Antibody mutations at the interface with a bacterial SnoaL-like domain-containing protein

The starting design is an antibody Fv whose heavy chain lies mainly against a helix of the target, a bacterial SnoaL-like domain-containing protein, while its light chain reaches a hydrophobic patch and the strands beside it. All structures and outcomes here are predicted by computation, and none is measured. Numbering is sequential along each chain.

Target sequence: MTKSEIAKAFSNGEFEKTYDFIAENAEWIVIEEDKFTGKQAIIDNCEKVGSYFKSVTTDFKTLNTIADGNIVVINGTAEFLRDGKRISFVSACDVYEFNDQDNIKTVTSYCIQSK

Starting design: VH: EVQLVESGGGLVQPGGSLRLSCAASGFTLSDHFMNWVRQAPGKGLEWVGEIMRAKSGGTTHYAESVKGRFTISRDDSKNSLYLQMNSLKTEDTAVYYCARDEGTADKDGDGRGTRPPWGQGTTVTVSS VL: DIVMTQTPLSLSVTPGQPASISCKSSQSLKSRWHPTGLNWVLQKPGQSPQRLIYEVSDRFSGVPDRFSGSGSGTDFTLKISRVEAEDVGVYYCMQNRRRPTFGQGTKLEIK

The predicted pose of the binder on its target:
């Protein structure tokens, strides 16, 4: 998988495809919300989040992908529905930094959740 | 038929050890997030710890009140969950429940989720 | 840890009347990635706990529609539109946004 493909998969909740591309010392920072330090902490959170995503109808859209060197930015939206009714809508910008082995070193998530 | 049955409770002196078991039937335990929850006599519910699904490495997490003394484990061949309790204190006296987390692989077809099973509980008494 | 505070701690209700229980968290339960992890659990007399509501407002299968949950952020409410004798027990709110923690419980009785 390319860096952009890894980033898109992660941002769109396809976490299991990305586990082999997460550095052992990676960090996932969700601004004003959470910080996960290390590959296992990131995977543990992805497993909980992924379980939630399977319990609802999801609609992920990638609006922009910007790649320059070891940095990839995924700008997009996520819509979550239950029984045909929207329960959450998120506008997001996820910034990925890759290391020299093309593995995720840092994910920084900036999010605005619609009321 | 989905069931959880706890066992192994009993009377023990402070500083002692006990191992609780939780036998699962009707589902594959290792595919689920599993929890231990306890309730002291006349008190409310307190989360004790969890074990993650086997496919994610089976990581465990604990409440601060039990960290370092309690260990959660799983035996897939017996479809069973365990709670090893060491250095027991009188404050650990409680009914201990195992419970399956919501929102996992056994979602039914209505989109709301199946009520996760709880066991009947097993009583641990820590007293001199 | 996130502290969950319930009010009232005890509630006596005439059959057929509504009941309302408040739950407040010490931190916001809102998340970009996670559902709002606010849950309601009932323990009937002499029984194991049973789950009623997950993700603030979603009833588990088999839970009567007279039970409803609402709220966001730090403030949450469980309502029972018409209390029946079978509703007697202790109601706990529980958050699983982080390490799970429970409220103190609200004992519901019929008067």
């Amino acid at each position: 998988m390319t860096k952009s493909e890894i980033a898109k998969a992660f941002s769109n909740g396809e976490f299991e495809k990305t586990y082999d591309f997460i550095a052992e010392n990676a960090e996932w920072i969700v601004i004003e919300e959470d910080k996960f330090t290390g590959k296992q902490a990131i995977i543990d959170n992805c497993e909980k989040v992924g379980s939630y995503f399977k319990s609802v109808t999801t609609d992920f859209k990638t609006l922009n992908t910007i790649a320059d060197g070891n940095i990839v930015v995924i700008n997009g939206t996520a819509e979550f529905l239950r029984d045909g009714k929207r329960i959450s809508f998120v506008s997001a910008c996820d910034v990925y930094e890759f290391n020299d082995q093309d593995n995720i070193k840092t994910v920084t998530s900036y999010c605005i959740q619609s009321k | 038929e989905v069931q959880l049955v706890e066992s192994g409770g009993g009377l023990v002196q402070p500083g002692g050890s006990l191992r609780l078991s939780c036998a699962a039937s009707g589902f594959t335990l290792s595919d689920h997030f599993m929890n231990w929850v306890r309730q002291a006599p006349g008190k409310g519910l307190e989360w004790v710890g969890e074990i993650m699904r086997a496919k994610s490495g089976g990581t465990t997490h604990y409440a601060e009140s039990v960290k370092g003394r309690f260990t959660i484990s799983r035996d897939d061949s017996k479809n069973s969950l365990y709670l090893q309790m060491n250095s027991l204190k009188t404050e650990d006296t409680a009914v201990y429940y195992c419970a399956r987390d919501e929102g996992t692989a056994d979602k039914d077809g209505d989109g709301r989720g199946t009520r996760p099973p709880w066991g009947q509980g097993t009583t641990v008494t820590v007293s001199s | 840890d996130i502290v969950m505070t319930q009010t009232p701690l005890s509630l006596s209700v005439t059959p057929g009347q509504p009941a309302s229980i408040s739950c407040k968290s010490s931190q916001s339960l809102k998340s970009r990635w996670h559902p709002t992890g606010l849950n309601w659990v009932l323990q009937k007399p002499g029984q194991s706990p049973q789950r009623l509501i997950y993700e603030v407002s979603d009833r588990f299968s088999g839970v009567p529609d007279r039970f409803s949950g609402s709220g966001s952020g730090t403030d949450f409410t469980l309502k029972i539109s018409r209390v029946e004798a079978e509703d007697v027990g202790v109601y706990y709110c529980m958050q699983n946004r982080r390490r799970p923690t429970f409220g103190q419980g609200t004992k519901l009785e019929i008067k």

Heavy-chain F33 rests on target E47, K48 and S51, and heavy-chain R53 and K55 pair with target E47 and E16, respectively. Light-chain W33 sits among target F15, W28, V30, V49 and F53, while light-chain R97 and R98 meet the acidic target pair E33 and D34.

The first mutant combines heavy-chain K107→L with light-chain W33→F and R98→Y, and the predicted effect is negative. The smaller phenylalanine no longer reaches target S11 or V30. Tyrosine lies against target D34 without the arginine's salt bridge or its hydrogen bond to the target E33 backbone. Either loss could matter.

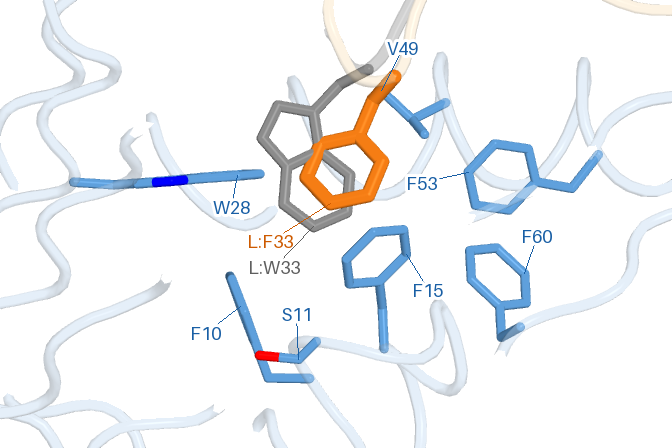
Light-chain W33→F near target F15, W28, V49 and F53, with the old side chain gray, the new one orange and target residues blue. The close-ups each come from a single predicted structure, whose polar contacts are dashed; the discussion ignores those that don't recur across predictions.

Heavy-chain F33→R, T104→H and R112→Y with light-chain R97→N have a strongly negative predicted effect relative to the start. The mutant cannot be placed reliably, so its contacts are unknown. Removing an aromatic ring from the helix, along with salt bridges to target E33, D34 and D83, is a plausible cause.

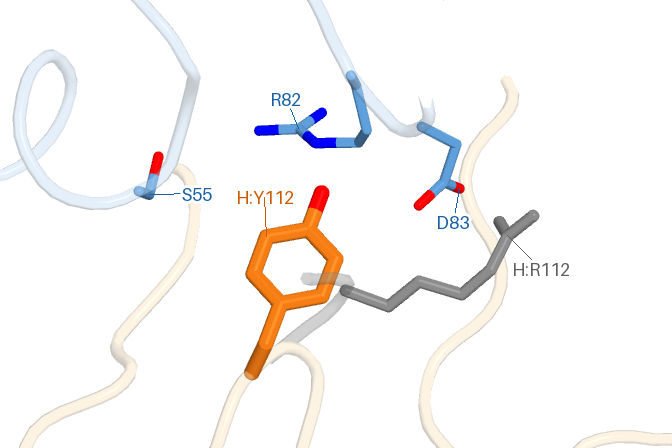
Heavy-chain R112→Y, laid onto the earlier pose, near target S55, R82 and D83.

For heavy-chain K107→A with light-chain S31→D and R98→K, again made from the start, the predicted effect is negative. Where serine hydrogen-bonds to target E33, aspartate puts a negative charge beside both E33 and D34, probably causing repulsion. The new lysine also lacks the salt bridge to target D34.

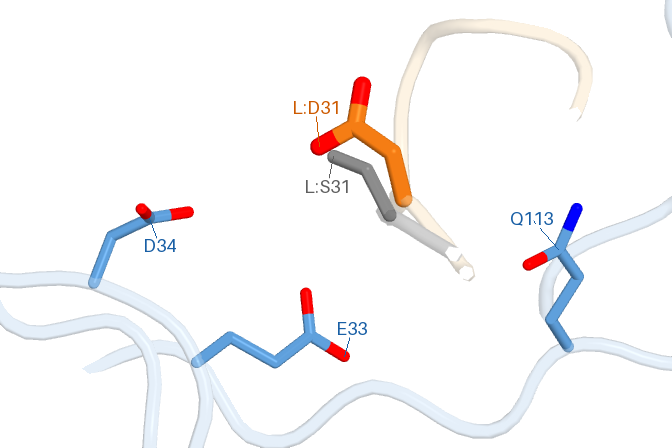
Light-chain S31→D near target E33, D34 and Q113.

Heavy-chain G103→Y and T104→G with light-chain R32→W and W33→Y give a positive predicted effect. Heavy-chain Y103 packs against target K48, where glycine makes no lasting contact. Light-chain W32 gives up a salt bridge to target D94 but keeps contact with C111 and a backbone hydrogen bond to E33. Light-chain Y33 retains part of the hydrophobic packing and adds hydrogen bonds to target D34 and N45, suggesting that tyrosine suits the patch's polar rim. No mutation can be credited alone, and all four are carried forward in the best design so far.

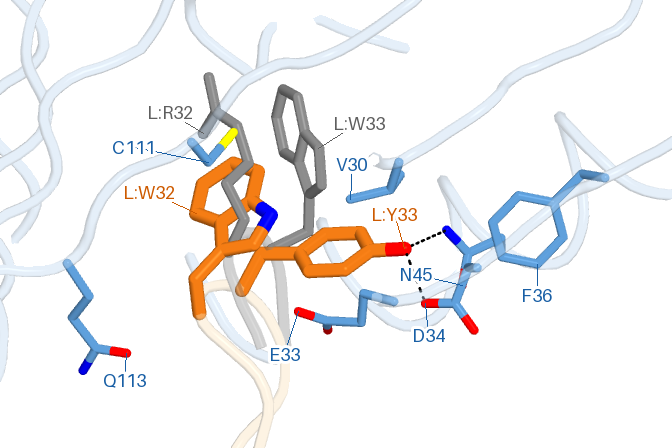
Light-chain W33→Y and R32→W near target V30, E33, D34, N45 and C111.

On this background, the predicted effect of heavy-chain T59→R and Y103→M with light-chain S31→Y is negative. Arginine trades threonine's hydrogen bonds to target Q40 and D44 for a salt bridge to D44, and methionine loses the packing on target K48. The light-chain hydrogen bond moves from target E33 to N45. The added charge pair apparently does not compensate.

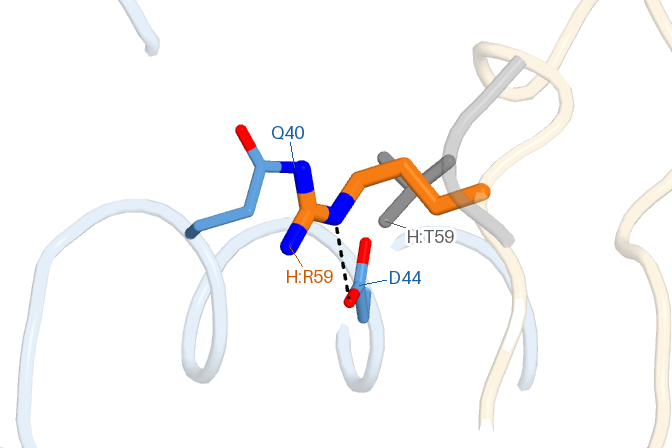
Heavy-chain T59→R near target Q40 and D44.

With heavy-chain S56→A and D106→T and light-chain P35→A, the predicted effect is positive. Heavy-chain A56 stays against target E47, losing a hydrogen bond there but making one through its backbone to target Q40. Light-chain A35 contacts target Y52 as proline does, and heavy-chain position 106 remains without a steady partner. Elsewhere, heavy-chain R53 gains a salt bridge to target E16 and heavy-chain Y103 a backbone hydrogen bond to target Y52, although heavy-chain D101 loses its pairing with target K48. The benefit may therefore come from the loops settling differently. All three mutations join the best design so far.

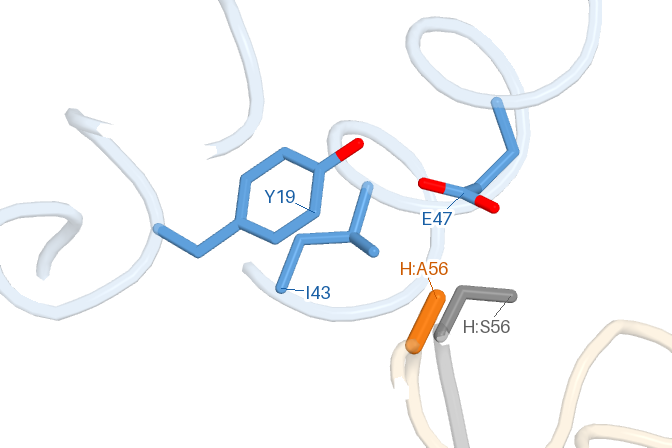
Heavy-chain S56→A near target Y19, I43 and E47.

Adding heavy-chain K55→T and A105→N and light-chain K30→L has a negative predicted effect. Threonine replaces a salt bridge to target E16 with a hydrogen bond to E47. The other two positions only graze the target before and after, so the lost charge pair is the likeliest explanation.

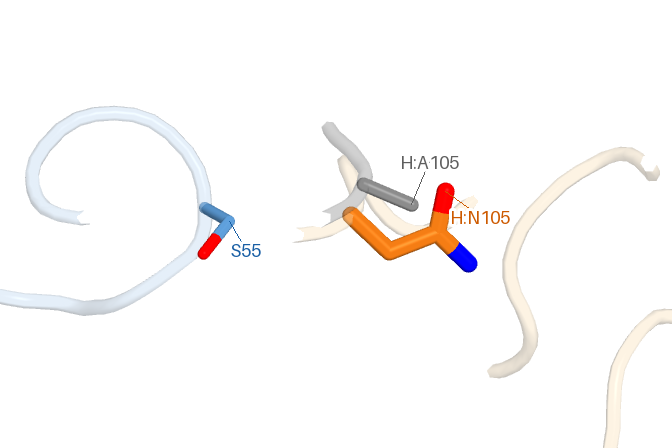
Heavy-chain A105→N near target S55.

The mutant carrying heavy-chain R53→Y with light-chain W32→I and D58→Q shows a negative predicted effect. In the best design so far, light-chain W32 reaches target W28, V30, V49 and F53, all of which the smaller isoleucine misses. Tyrosine forfeits salt bridges to target E16 and E47, and glutamine the one to target R82, so both packing and charge may contribute.

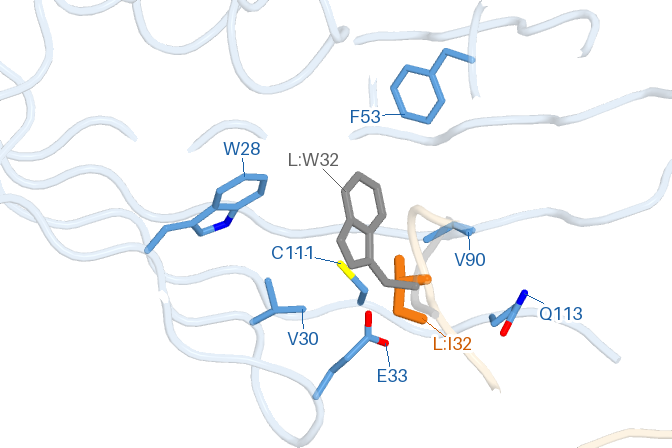
Light-chain W32→I near target W28, V30, F53, V90 and C111.

The predicted effect of heavy-chain R53→E and Y103→P with light-chain Y54→H and R97→I is strongly negative. Glutamate pairs with target K54 but faces the like charge of E47. Proline, which has no backbone amide hydrogen, loses the tyrosine's packing and its backbone hydrogen bonds to target S51 and Y52. Isoleucine cannot form salt bridges with target E33 and D34. These losses probably compound.

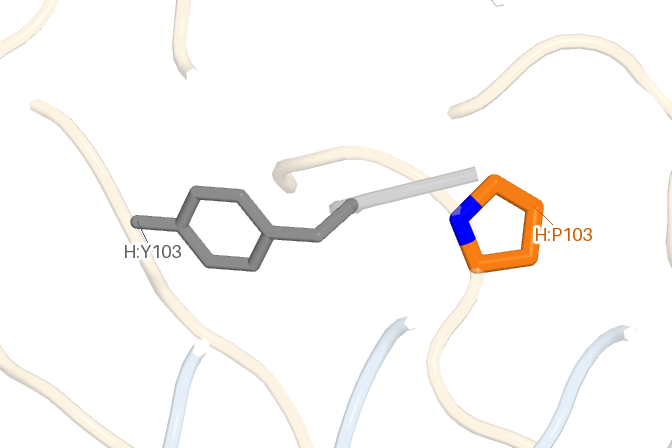
Heavy-chain Y103→P, with the old binder laid onto the new pose.

Heavy-chain F33→K and A56→Y with light-chain R98→K produce a large negative predicted effect. Tyrosine adds contacts with target E16, Y19 and I43, and light-chain K98 keeps the salt bridge to target D34. Heavy-chain K33, however, loses the ring's hold on target E47 and S51, and backbone hydrogen bonds to target Y52 and Q113 disappear, which may outweigh the new packing.

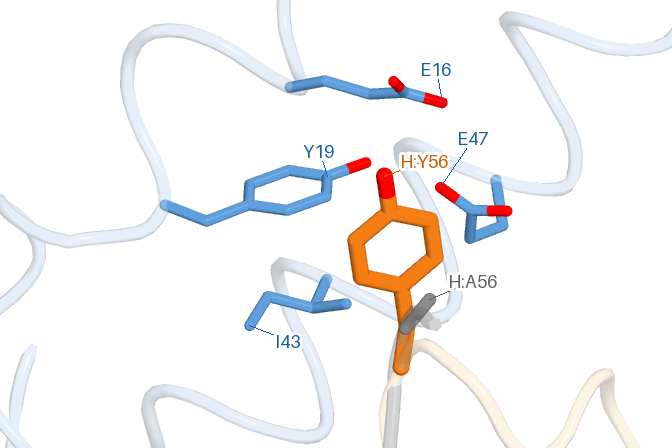
Heavy-chain A56→Y near target E16, Y19, I43 and E47.

When heavy-chain G57→K and T106→Q accompany light-chain R97→V, the predicted effect is negative. Neither heavy-chain position makes much contact in either form. Valine abandons the salt bridges to target E33 and D34, the most direct explanation, although heavy-chain R53 also loses its pairing with target E16.

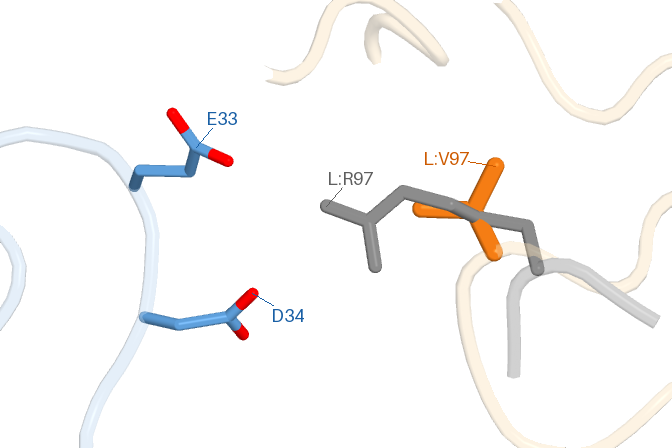
Light-chain R97→V near target E33 and D34.

Heavy-chain M52→Y and Y103→D with light-chain Y33→D and R97→A have a strongly negative predicted effect. No reliable binding arrangement emerges. In the best design so far, light-chain Y33 lies against target V49, Y52 and F53, a surface likely to disfavor aspartate. The mutant also brings more negative charge to a site rich in acidic residues.

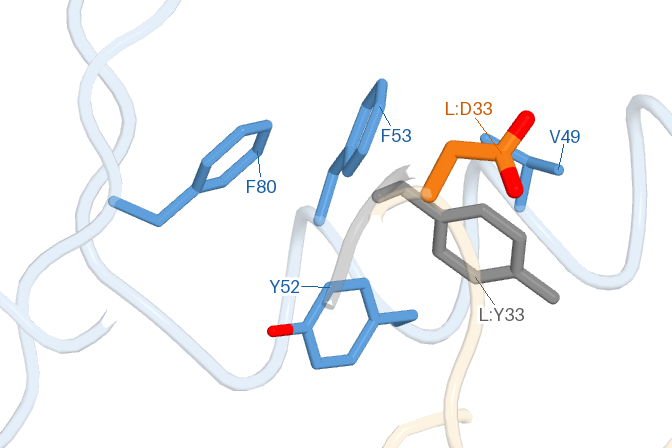
Light-chain Y33→D near target V49, Y52, F53 and F80.

For heavy-chain R53→Y and Y103→L with light-chain H34→Q and A35→Y, the predicted effect is negative. Both light-chain positions stay in contact, glutamine with target S88, though no longer I87, and tyrosine with target Y52. The heavy-chain replacements still pack on the helix, but the salt bridges to target E16 and E47 and backbone hydrogen bonds to S51 and Y52 are gone. Packing alone seems insufficient there.

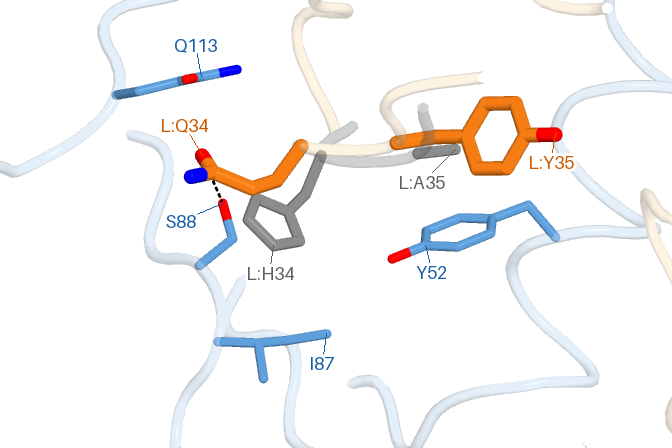
Light-chain H34→Q and A35→Y near target Y52, I87, S88 and Q113.

Combining heavy-chain R53→L and K55→T with light-chain A35→S and R97→K gives a negative predicted effect. The heavy-chain mutations remove salt bridges to target E16 and E47, while serine preserves contact with target Y52. Light-chain K97 only brushes target E33 and D34 despite keeping the charge, suggesting that arginine's reach and broad guanidinium group matter.

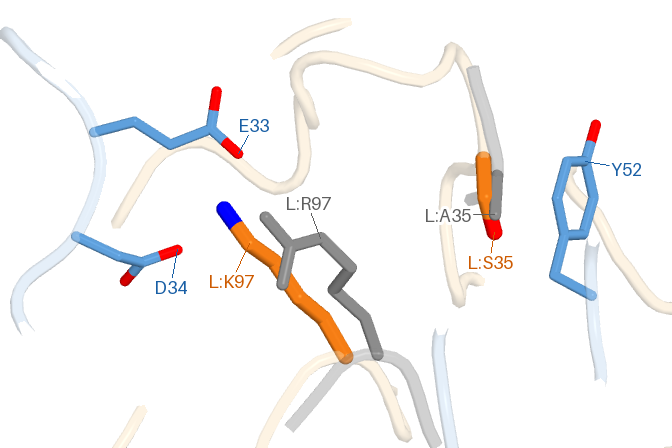
Light-chain R97→K and A35→S near target E33, D34 and Y52.

With heavy-chain F33→P and light-chain D58→N, R97→I and R98→N, the predicted effect is strongly negative. Proline loses the packing on target E47 and S51, and the neutral light-chain replacements lose salt bridges to target R82, E33 and D34. Disrupting separate parts of the interface at once probably accounts for the size of the effect.

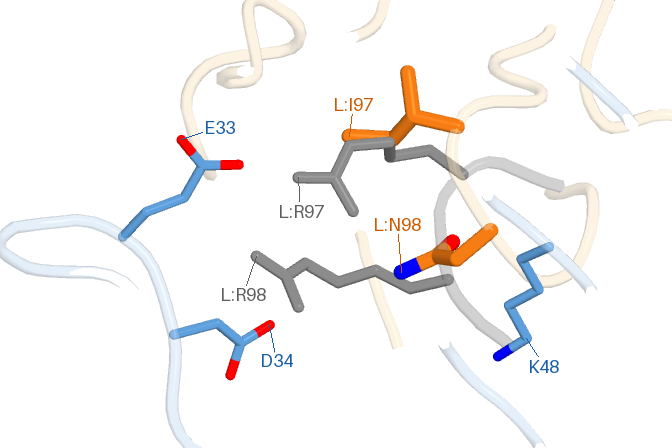
Light-chain R97→I and R98→N near target E33, D34 and K48.

The best design overall carries heavy-chain S56→A, G103→Y, T104→G and D106→T with light-chain R32→W, W33→Y and P35→A. Their combined predicted effect relative to the start is strongly positive, and the interface is modelled with confidence.

Final design: VH: EVQLVESGGGLVQPGGSLRLSCAASGFTLSDHFMNWVRQAPGKGLEWVGEIMRAKAGGTTHYAESVKGRFTISRDDSKNSLYLQMNSLKTEDTAVYYCARDEYGATKDGDGRGTRPPWGQGTTVTVSS VL: DIVMTQTPLSLSVTPGQPASISCKSSQSLKSWYHATGLNWVLQKPGQSPQRLIYEVSDRFSGVPDRFSGSGSGTDFTLKISRVEAEDVGVYYCMQNRRRPTFGQGTKLEIK

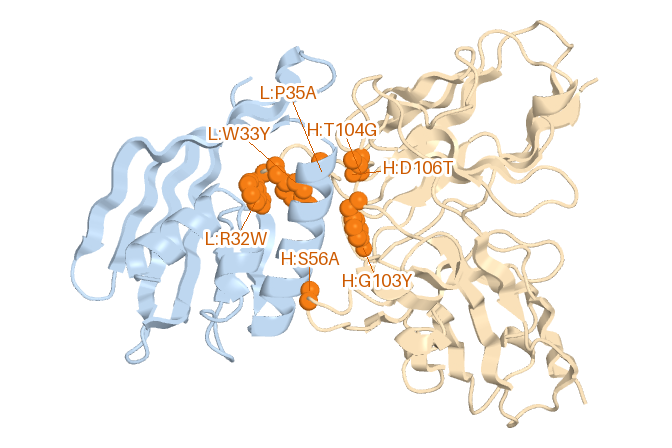
The final complex, with the target pale blue, the binder pale orange and side chains that differ from the start as orange spheres.

The predictions favor aromatic packing flanked by complementary charges, although each preference is inferred from mutations made in groups. Light-chain W32 and Y33 cover the hydrophobic patch around target W28, V49 and F53, and heavy-chain F33 and Y103 lie along the target helix from E47 to Y52. Arginines at light-chain 97 and 98 suit target E33 and D34, basic residues at heavy-chain 53 and 55 suit target E16 and E47, and light-chain D58 suits target R82. Heavy-chain T59 supplies hydrogen bonds to target Q40 and D44, while alanine suffices at heavy-chain 56 and light-chain 35. The predictions disfavor replacing the four aromatic residues with charged or aliphatic ones or proline, removing the salt-bridging arginines at heavy-chain 53 and light-chain 97 and 98, and placing acidic side chains beside target E33, D34 or E47.